# Shaping an antibody against a halobacterial output domain

Let's begin with a cysteine. It is the only one in our target, a halobacterial output domain-containing protein from Halobacteria, and it sits on a strand where both chains of an antibody Fv meet the surface. Everything said here about structures and binding comes from computational prediction, with nothing measured.

Here is the target: MGDELFCGRYVWSSTTPTVAIVNAIAGIENVDPTDLPVTLNTALYDHIDPEALDTLVTTSNDPKLSFAIDEYRIEIDGNQLFIVPDSDW

And the starting Fv: VH: QVQLQQSGPEVVKPGASVKMSCKASGYTFTNYWMHWVRQKPGQGLDWIGYIDPEDGETDYDEKFKGKATLTSDTSTSTAYMELSSLRSEDTAVYYCARLKYSPNWIIMSPYWGQGTLVTVSS VL: DIVMTQSPDSLAVSLGERVTMNCKSSQSVFDSDLELNLLAWYQQKPGQSPKLLIYWASRRLSGVPDRFSGSGSGTDFTLTISSVQAEDVAVYYCQQFLEGMTFGGGTKLEIK

Predicted complex (target, then binder):
């Protein structure tokens, strides 16, 4: 399992959250975004509507949300995207 | 997964040189800087320097200039450190660690290499 | 060069006590492009390699007990252990990675 710790800063009007998440995970796994496993794409759709995510974040002044996909925790805090190992609590 | 596998322990005499390795796997070697750290027995951690495998650029802490030489081989995804003119106070464990960031993102790994023990004795 | 200074050099406490240790950098370790403090805390037990506890000043690595917390920004940082356990005996190092990697001298924690 990957234990990588990612943080990126974005302008959400220029890069949508869904694109940022896909690109960040591709960077962590060092693959082309189009080569990501189908299960990752399915997991994203199972946990959150990408269009709804993008709309919520790009229209909010200070978005703050967190959700898990597989072993990753995805966090958006203002302009920052974090992708870190999900921890049990 | 990312792995950093360091070469085995070395026992050398004063005045000798040693070259140790840190083999990377599970990622694109040239996308990340490789840092090196020294820990003398019972002491803290001293940063030695880093190499950018993409262009071979290096930077060293002042006290390791002339002592340490960092190189890499992209064909084998391996970073190297050579220590020259070894003295007994160079006895230590030497670690490698990966880090990379761009203007707007950073990826780091919580794992270092397992360390290479170098013992300098007569 | 960014110099990292830790205090105290050592402390001895009773089980269950709260411990606070400090780390100060000679210049800010805040990266304005990322909006992150590039500061980490490591635990090193005798005979072992260092293990990451806290990254980016305040984020706990998965699997690290809740009693560990990091705080601070810019040049002044704190590691807190809310209720010390026997297995917490170790040396704790802060480390910046804005420019190279430089470490504090360590704080040794002992149980009295």
């Amino acid at each position: 399992m990957g234990d990588e710790l990612f943080c990126g800063r974005y302008v959400w009007s220029s890069t949508t959250p869904t694109v940022a998440i896909v690109n960040a995970i591709a960077g962590i796994e060092n693959v082309d975004p189009t080569d990501l496993p189908v299960t990752l794409n399915t997991a994203l759709y199972d946990h959150i509507d990408p269009e709804a995510l993008d709309t919520l974040v790009t229209t909010s002044n200070d978005p703050k949300l967190s959700f898990a996909i597989d072993e990753y925790r995805i966090e958006i805090d203002g302009n920052q995207l974090f992708i870190v190992p999900d921890s049990d609590w | 997964q990312v792995q950093l596998q360091q070469s085995g322990p070395e026992v050398v005499k004063p005045g000798a040189s040693v070259k140790m390795s840190c083999k990377a796997s599970g990622y694109t070697f040239t996308n990340y800087w490789m840092h090196w750290v020294r820990q003398k027995p019972g002491q803290g951690l001293d940063w030695i320097g880093y190499i950018d495998p993409e262009d071979g650029e290096t930077d060293y802490d002042e006290k390791f200039k002339g002592k340490a030489t960092l190189t890499s081989d992209t064909s084998t995804s391996t970073a190297y450190m050579e220590l020259s003119s070894l003295r007994s106070e160079d006895t230590a464990v030497y670690y490698c660690a990966r880090l990379k960031y761009s203007p707007n993102w950073i990826i780091m790994s919580p794992y270092w290499g397992q360390g290479t023990l170098v013992t300098v004795s007569s | 060069d960014i110099v990292m200074t830790q205090s105290p050099d050592s402390l001895a406490v009773s089980l269950g006590e709260r411990v606070t240790m400090n780390c100060k950098s000679s210049q800010s370790v805040f990266d304005s492009d990322l909006e992150l403090n590039l500061l980490a805390w490591y635990q090193q037990k005798p005979g072992q390699s260092p293990k990451l506890l806290i990254y980016w000043a305040s984020r706990r690595l998965s699997g690290v007990p809740d009693r560990f917390s990091g705080s601070g920004s810019g040049t002044d940082f704190t590691l807190t252990i809310s209720s010390v356990q026997a297995e917490d005996v170790a040396v704790y190092y802060c480390q910046q990675f804005l420019e190279g990697m430089t470490f504090g001298g360590g704080t040794k924690l002992e149980i009295k």

Numbering runs sequentially along each chain. Residues marked VH or VL are the antibody's, and all others are the target's.

At the outset, CDR-H3 lies along the cysteine's strand, with VH Asn104, VH Ile106 and VH Met108 hydrogen bonding, backbone to backbone, with Arg9, Cys7 and Leu5 respectively. VL Trp56 covers Leu5, Phe6, Cys7 and Phe82, while salt bridges join VH Arg98 to Glu4 and VL Arg59 to Glu75. We compare each design with the parent sequence, meaning the best one so far.

## VH Met108Phe

We start with VH Met108Phe, and predicted affinity is essentially unchanged. Like methionine, phenylalanine rests against Leu5 and keeps the backbone hydrogen bond to it. Either hydrophobic side chain seems to suit that leucine, and methionine stays.

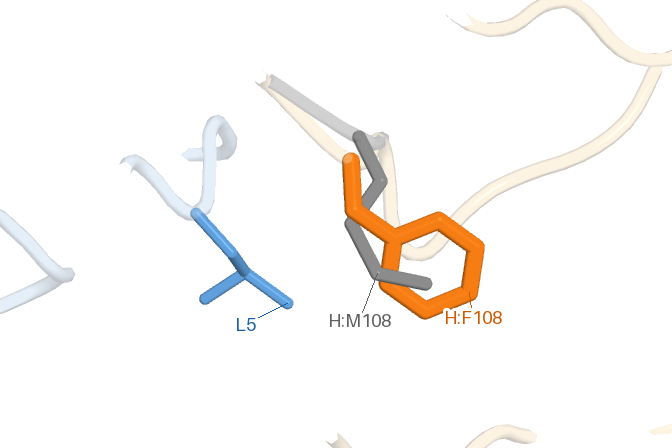
VH Met108Phe beside target Leu5, with the old side chain gray, the new one orange and the target blue. In every panel, a dashed line is a polar contact in that particular model; some don't hold up in repeat predictions, and the text doesn't count them.

## VL Ser32Asn/Leu34Gly

With VL Ser32Asn/Leu34Gly in CDR-L1, predicted binding is much weaker. In the parent sequence, VL Ser32 grazes Arg9 and the VL Leu34 backbone bonds to Gln80. The variant cannot be placed reliably on the target. Glycine could still make that bond, so added loop flexibility is one possible cause, but the substitutions are not separated. Neither is kept.

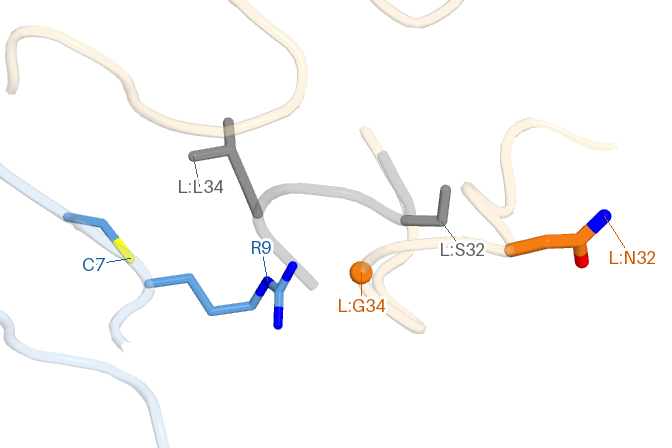
VL Ser32Asn/Leu34Gly overlaid on the parent pose, near target Cys7 and Arg9.

## VH Pro110Tyr and VL Ser62His

Pairing VH Pro110Tyr with VL Ser62His is predicted to boost binding. The tyrosine lies against Asp3, as proline did. In CDR-L2, the larger histidine settles onto Pro85 and Ser87, which serine hardly reached.

Elsewhere, VH Tyr32 engages Glu4 and VH Arg98 gains a salt bridge to Asp3, although VH Tyr111 loses its hydrogen bond there. Either substitution could be responsible, and both enter the parent sequence.

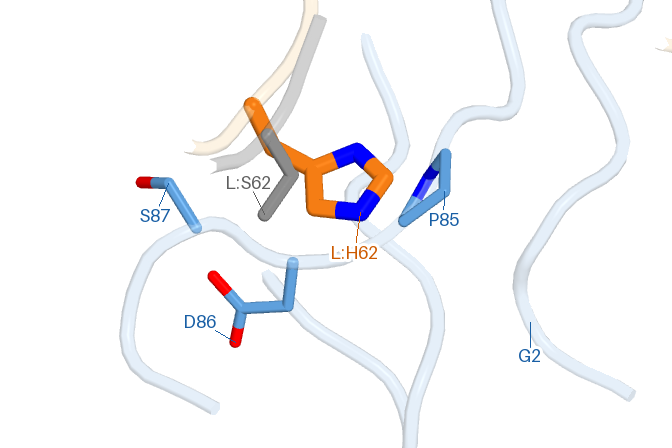
VL Ser62His with target Gly2, Pro85, Asp86 and Ser87.

## VH Pro103Asp/Trp105Tyr/Tyr110Pro

Next, VH Pro103Asp/Trp105Tyr/Tyr110Pro outperforms the parent sequence in silico. The direct contacts don't tell us why: VH position 103 has no stable partner before or after, VH Tyr105 replaces tryptophan against Phe6, and the restored VH Pro110 still meets Asp3.

Around them, hydrogen bonds appear from VH Asn104 to the Arg9 backbone and from VH Thr28 to Asn30, while VH Tyr32 lets go of Glu4. Perhaps CDR-H3 sits a little differently. All three substitutions carry forward.

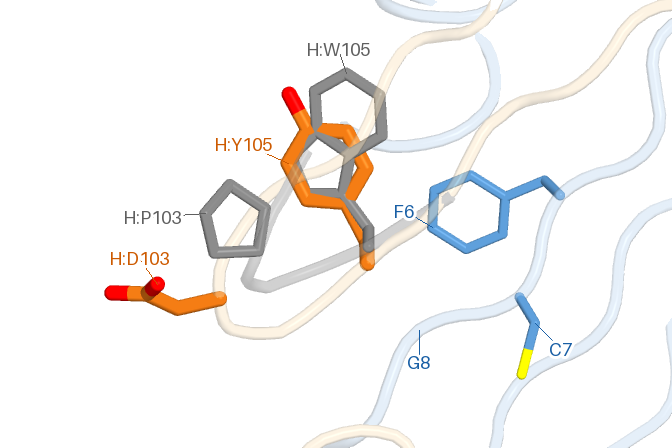
VH Pro103Asp/Trp105Tyr with target Phe6, Cys7 and Gly8.

## VH Ile107Val/Met108Leu and VL His62Ser

With VH Ile107Val/Met108Leu and VL His62Ser, predicted affinity decreases sharply. Locally, the changes look mild. Valine keeps Phe6 and also touches Glu4, and leucine preserves methionine's contacts with Leu5.

However, serine gives up histidine's contact with Pro85, VH Ile106 no longer rests on Cys7, and VH Asn104 loses its recently gained bond to Arg9. Small losses may be adding up. The parent sequence stands.

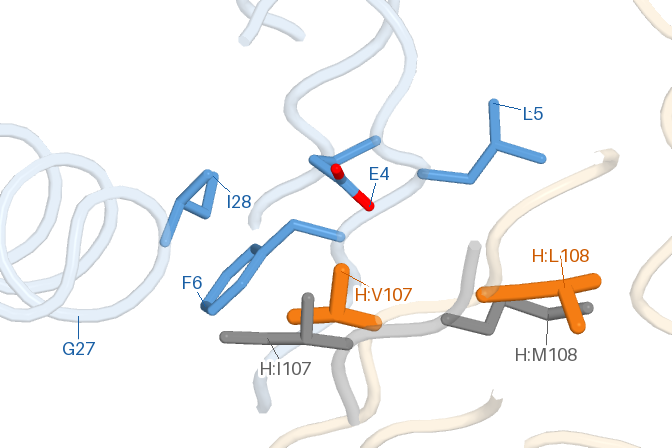
VH Ile107Val/Met108Leu among target Glu4, Leu5, Phe6, Gly27 and Ile28.

## VH Met108Leu and VL Leu36Trp/His62Gln

The design combining VH Met108Leu with VL Leu36Trp/His62Gln underperforms badly in silico and is dropped. No trustworthy arrangement emerges, so we have only the old contacts: VH Met108 with Leu5, VL His62 with Pro85, and VL Leu36 with Cys7 and Phe82. Tryptophan may be too bulky for that last spot, though any of the substitutions could contribute.

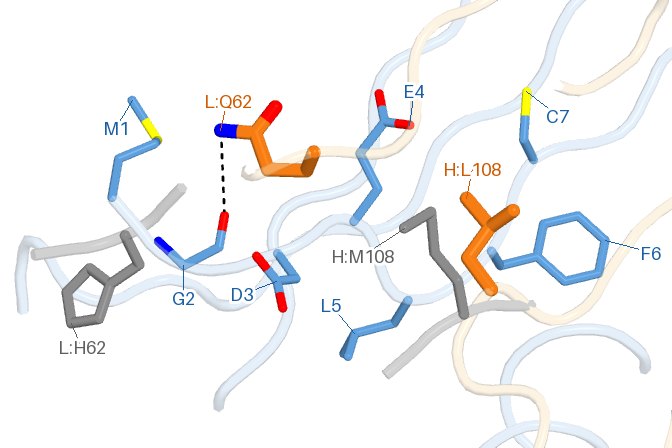
VH Met108Leu and VL His62Gln, with the target segment from Met1 to Cys7.

## VH Tyr27Pro/Ile107Val and VL Leu34Gly

Together, VH Tyr27Pro/Ile107Val and VL Leu34Gly are predicted to diminish binding greatly. Beforehand, VH Tyr27 skims Asn30, VH Ile107 leans on Phe6 and the VL Leu34 backbone bonds to Gln80. Afterwards, the docking is uncertain. Proline restricts a backbone and glycine loosens it, so altered loop shapes are plausible. None of these substitutions is tested alone, and none is retained.

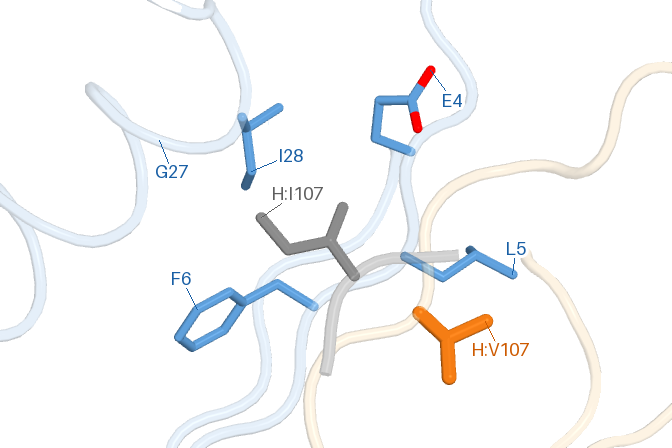
VH Ile107Val superimposed on the parent pose, with target Glu4, Phe6 and Ile28.

## VH Asn31Pro and VL Arg59Tyr

For VH Asn31Pro with VL Arg59Tyr, predicted binding is far weaker. VH Asn31 only brushes Asn30 in the parent sequence, whereas VL Arg59 pairs with Glu75 and lies across Phe82. The variant yields no dependable complex and is set aside. Tyrosine cannot supply the salt bridge's positive charge, which may matter, but proline could also distort CDR-H1.

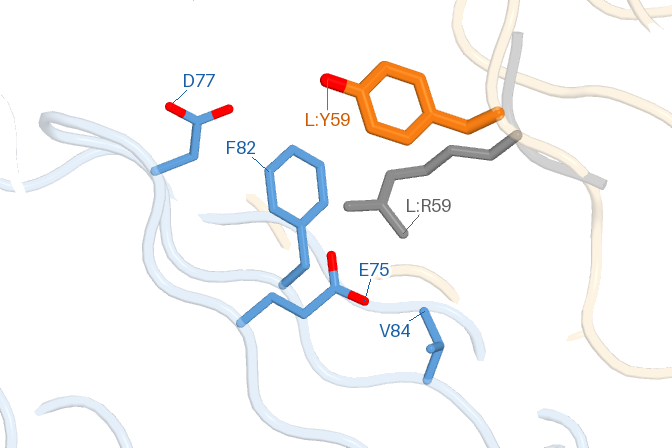
VL Arg59Tyr mapped onto the parent pose, near target Glu75, Asp77, Phe82 and Val84.

## VH Ser109Glu and VL Tyr55Ile

Now take VH Ser109Glu with VL Tyr55Ile: predicted affinity decreases steeply. VH Ser109 sits at the edge of Glu4, and the framework residue VL Tyr55 covers Leu5 and Val84. Their replacements cannot be positioned with confidence. Glutamate might be repelled by Asp3 and Glu4, and isoleucine might cover the hydrophobic patch less well. We keep neither.

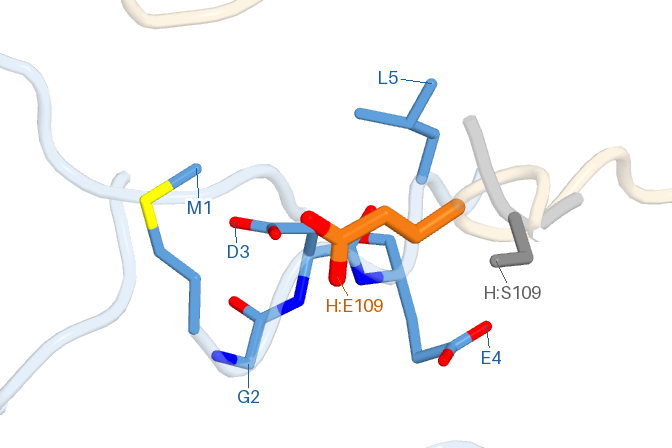
VH Ser109Glu laid over the parent pose, beside target Met1 through Leu5.

## VH Tyr111Ser

With VH Tyr111Ser alone, predicted affinity increases. Serine keeps the hydrogen bond to Asp3 while shedding the ring that lay against it. VH Val2 now reaches Asp3 and VH Asn31 bonds to the Gly27 backbone, although some contacts fade, including VL Tyr55 with Val84.

Here we can credit one substitution. A small hydroxyl side chain may satisfy the aspartate while letting neighbours approach. Serine joins the parent sequence.

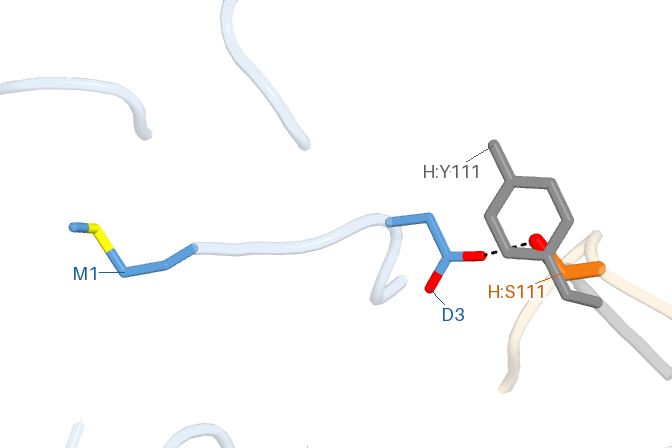
VH Tyr111Ser with target Met1 and Asp3.

## VH Tyr32His/Asn104Gly

VH Tyr32His/Asn104Gly performs on a par with the parent sequence in silico. VH position 32 is peripheral with either ring. Glycine loses asparagine's side-chain bond to Arg9 but keeps the backbone pairing, and VH Ile106 regains its side-chain contact with Cys7. That suggests the asparagine side chain is dispensable in this setting. The parent sequence is unchanged.

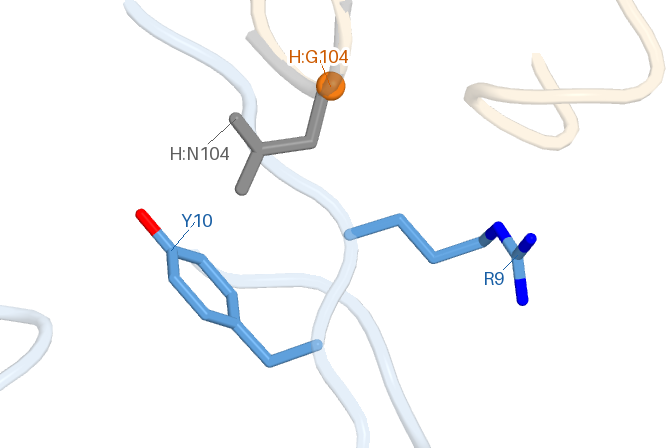
VH Asn104Gly with target Arg9 and Tyr10.

## VH Pro110Ser/Ser111Arg

After VH Pro110Ser/Ser111Arg, predicted binding is about as strong as before. VH Ser110 trades proline's fit against Asp3 and Leu5 for hydrogen bonding to the Asp3 backbone. VH Arg111 loses serine's bond and, despite its complementary charge, scarcely meets Asp3. Gains and losses may cancel, and the pair is not adopted.

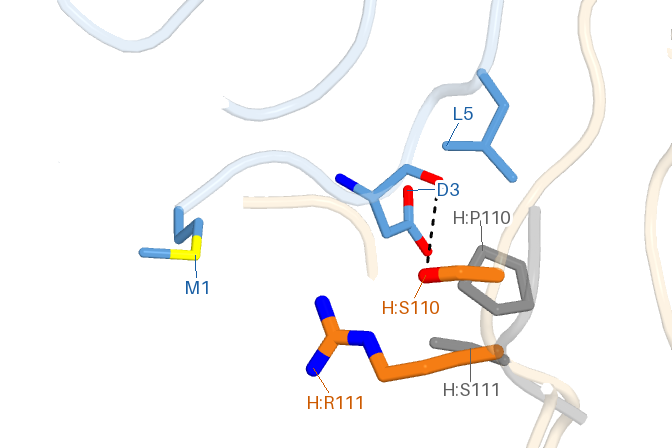
VH Pro110Ser/Ser111Arg with target Met1, Asp3 and Leu5.

## VH Tyr105Asn

On its own, VH Tyr105Asn is predicted to diminish binding severely. Tyrosine rests against Phe6. Asparagine leaves that ring for Gly8 and Arg9, hydrogen bonding to their backbones, while farther away VH Val2 and VH Ser111 lose Asp3.

Notice that the new hydrogen bonds do not rescue the design. Since tryptophan and tyrosine both meet Phe6, the likely lesson is that aromatic contact is worth more here. Tyrosine stays.

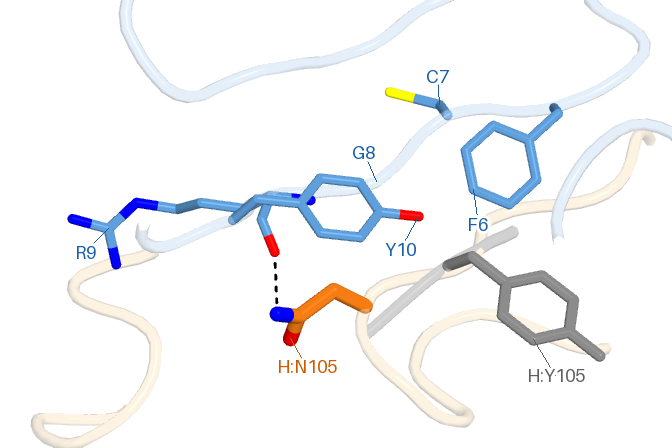
VH Tyr105Asn along target Phe6 through Tyr10.

## VH Ile106Asn/Ile107Pro/Met108Phe

VH Ile106Asn/Ile107Pro/Met108Phe underperforms by a wide margin in silico. In the parent sequence, this stretch pairs with the backbones of Cys7 and Leu5, and VH Ile107 nestles among Glu4, Phe6 and Ile28. The variant has no convincing placement and is discarded.

Phenylalanine alone was tolerated earlier, so suspicion falls on the other substitutions. Proline fits strands poorly, and asparagine lacks isoleucine's hydrophobic, strand-favouring character.

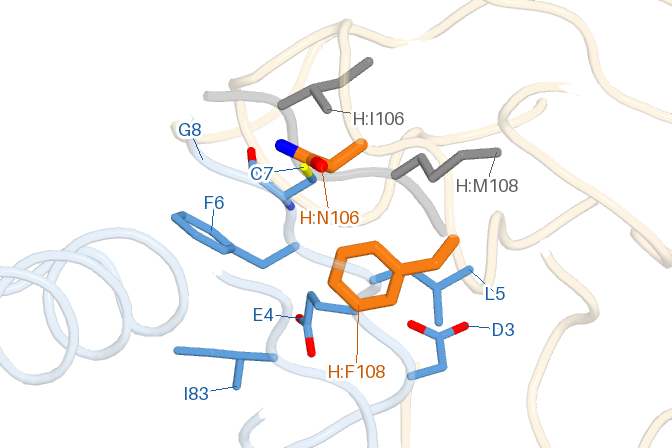
VH Ile106Asn/Met108Phe overlaid on the parent pose, with target Asp3 through Gly8 and Ile83.

## VL Asp33Ser

With VL Asp33Ser, predicted affinity holds roughly steady. Both residues bond to Arg9 through their own backbone, which probably explains why removing a negative charge near an arginine matters so little. Aspartate remains.

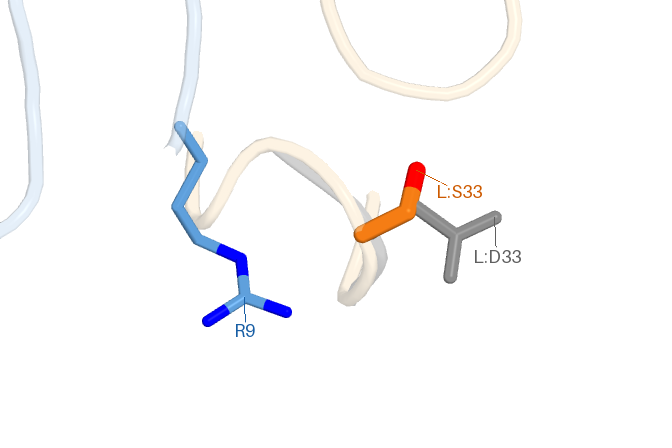
VL Asp33Ser beside target Arg9.

## What this target asks of a binder

The best design overall is the one that introduces VH Tyr111Ser. It differs from the start by VH Pro103Asp/Trp105Tyr/Tyr111Ser and VL Ser62His, its interface is confidently modelled, and its predicted binding is far stronger.

Its sequence is: VH: QVQLQQSGPEVVKPGASVKMSCKASGYTFTNYWMHWVRQKPGQGLDWIGYIDPEDGETDYDEKFKGKATLTSDTSTSTAYMELSSLRSEDTAVYYCARLKYSDNYIIMSPSWGQGTLVTVSS VL: DIVMTQSPDSLAVSLGERVTMNCKSSQSVFDSDLELNLLAWYQQKPGQSPKLLIYWASRRLHGVPDRFSGSGSGTDFTLTISSVQAEDVAVYYCQQFLEGMTFGGGTKLEIK

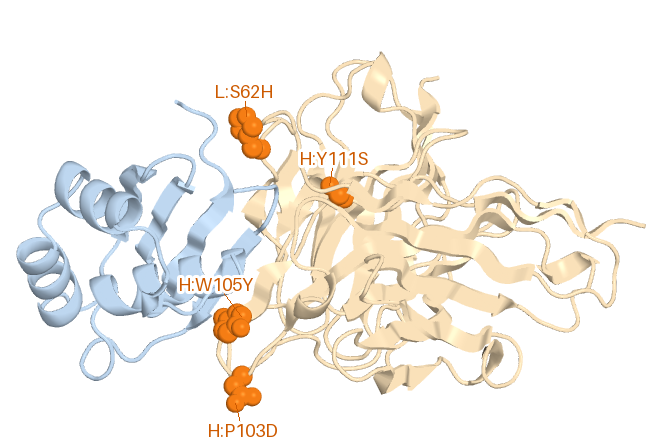
The final complex, with the target pale blue, the antibody pale orange and side chains that differ from the start as orange spheres.

So what should you take away? The predictions favor a CDR-H3 whose backbone pairs with Leu5, Cys7 and Arg9. Along it, they favor an aromatic ring at VH 105 for Phe6 and a small hydrogen-bonding residue at VH 111 for Asp3, both supported by single substitutions. VH 108 accepts methionine or phenylalanine against Leu5, and VH 104 and VL 33, which bond through their backbones, tolerate smaller residues.

More tentatively, because those substitutions come in groups, the predictions favor isoleucines at VH 106 and VH 107, histidine at VL 62, and keeping VL Leu36 and VL Tyr55 on the hydrophobic patch with VL Arg59 opposite Glu75. VL Trp56 and VH Arg98 also carry the modelled interface, though neither is varied.

The clearest thing to avoid is swapping the ring at VH 105 for a small polar side chain. Be wary, too, of proline in the pairing strand or CDR-H1, glycine at VL 34, extra bulk at VL 36, and negative charge facing Asp3 and Glu4.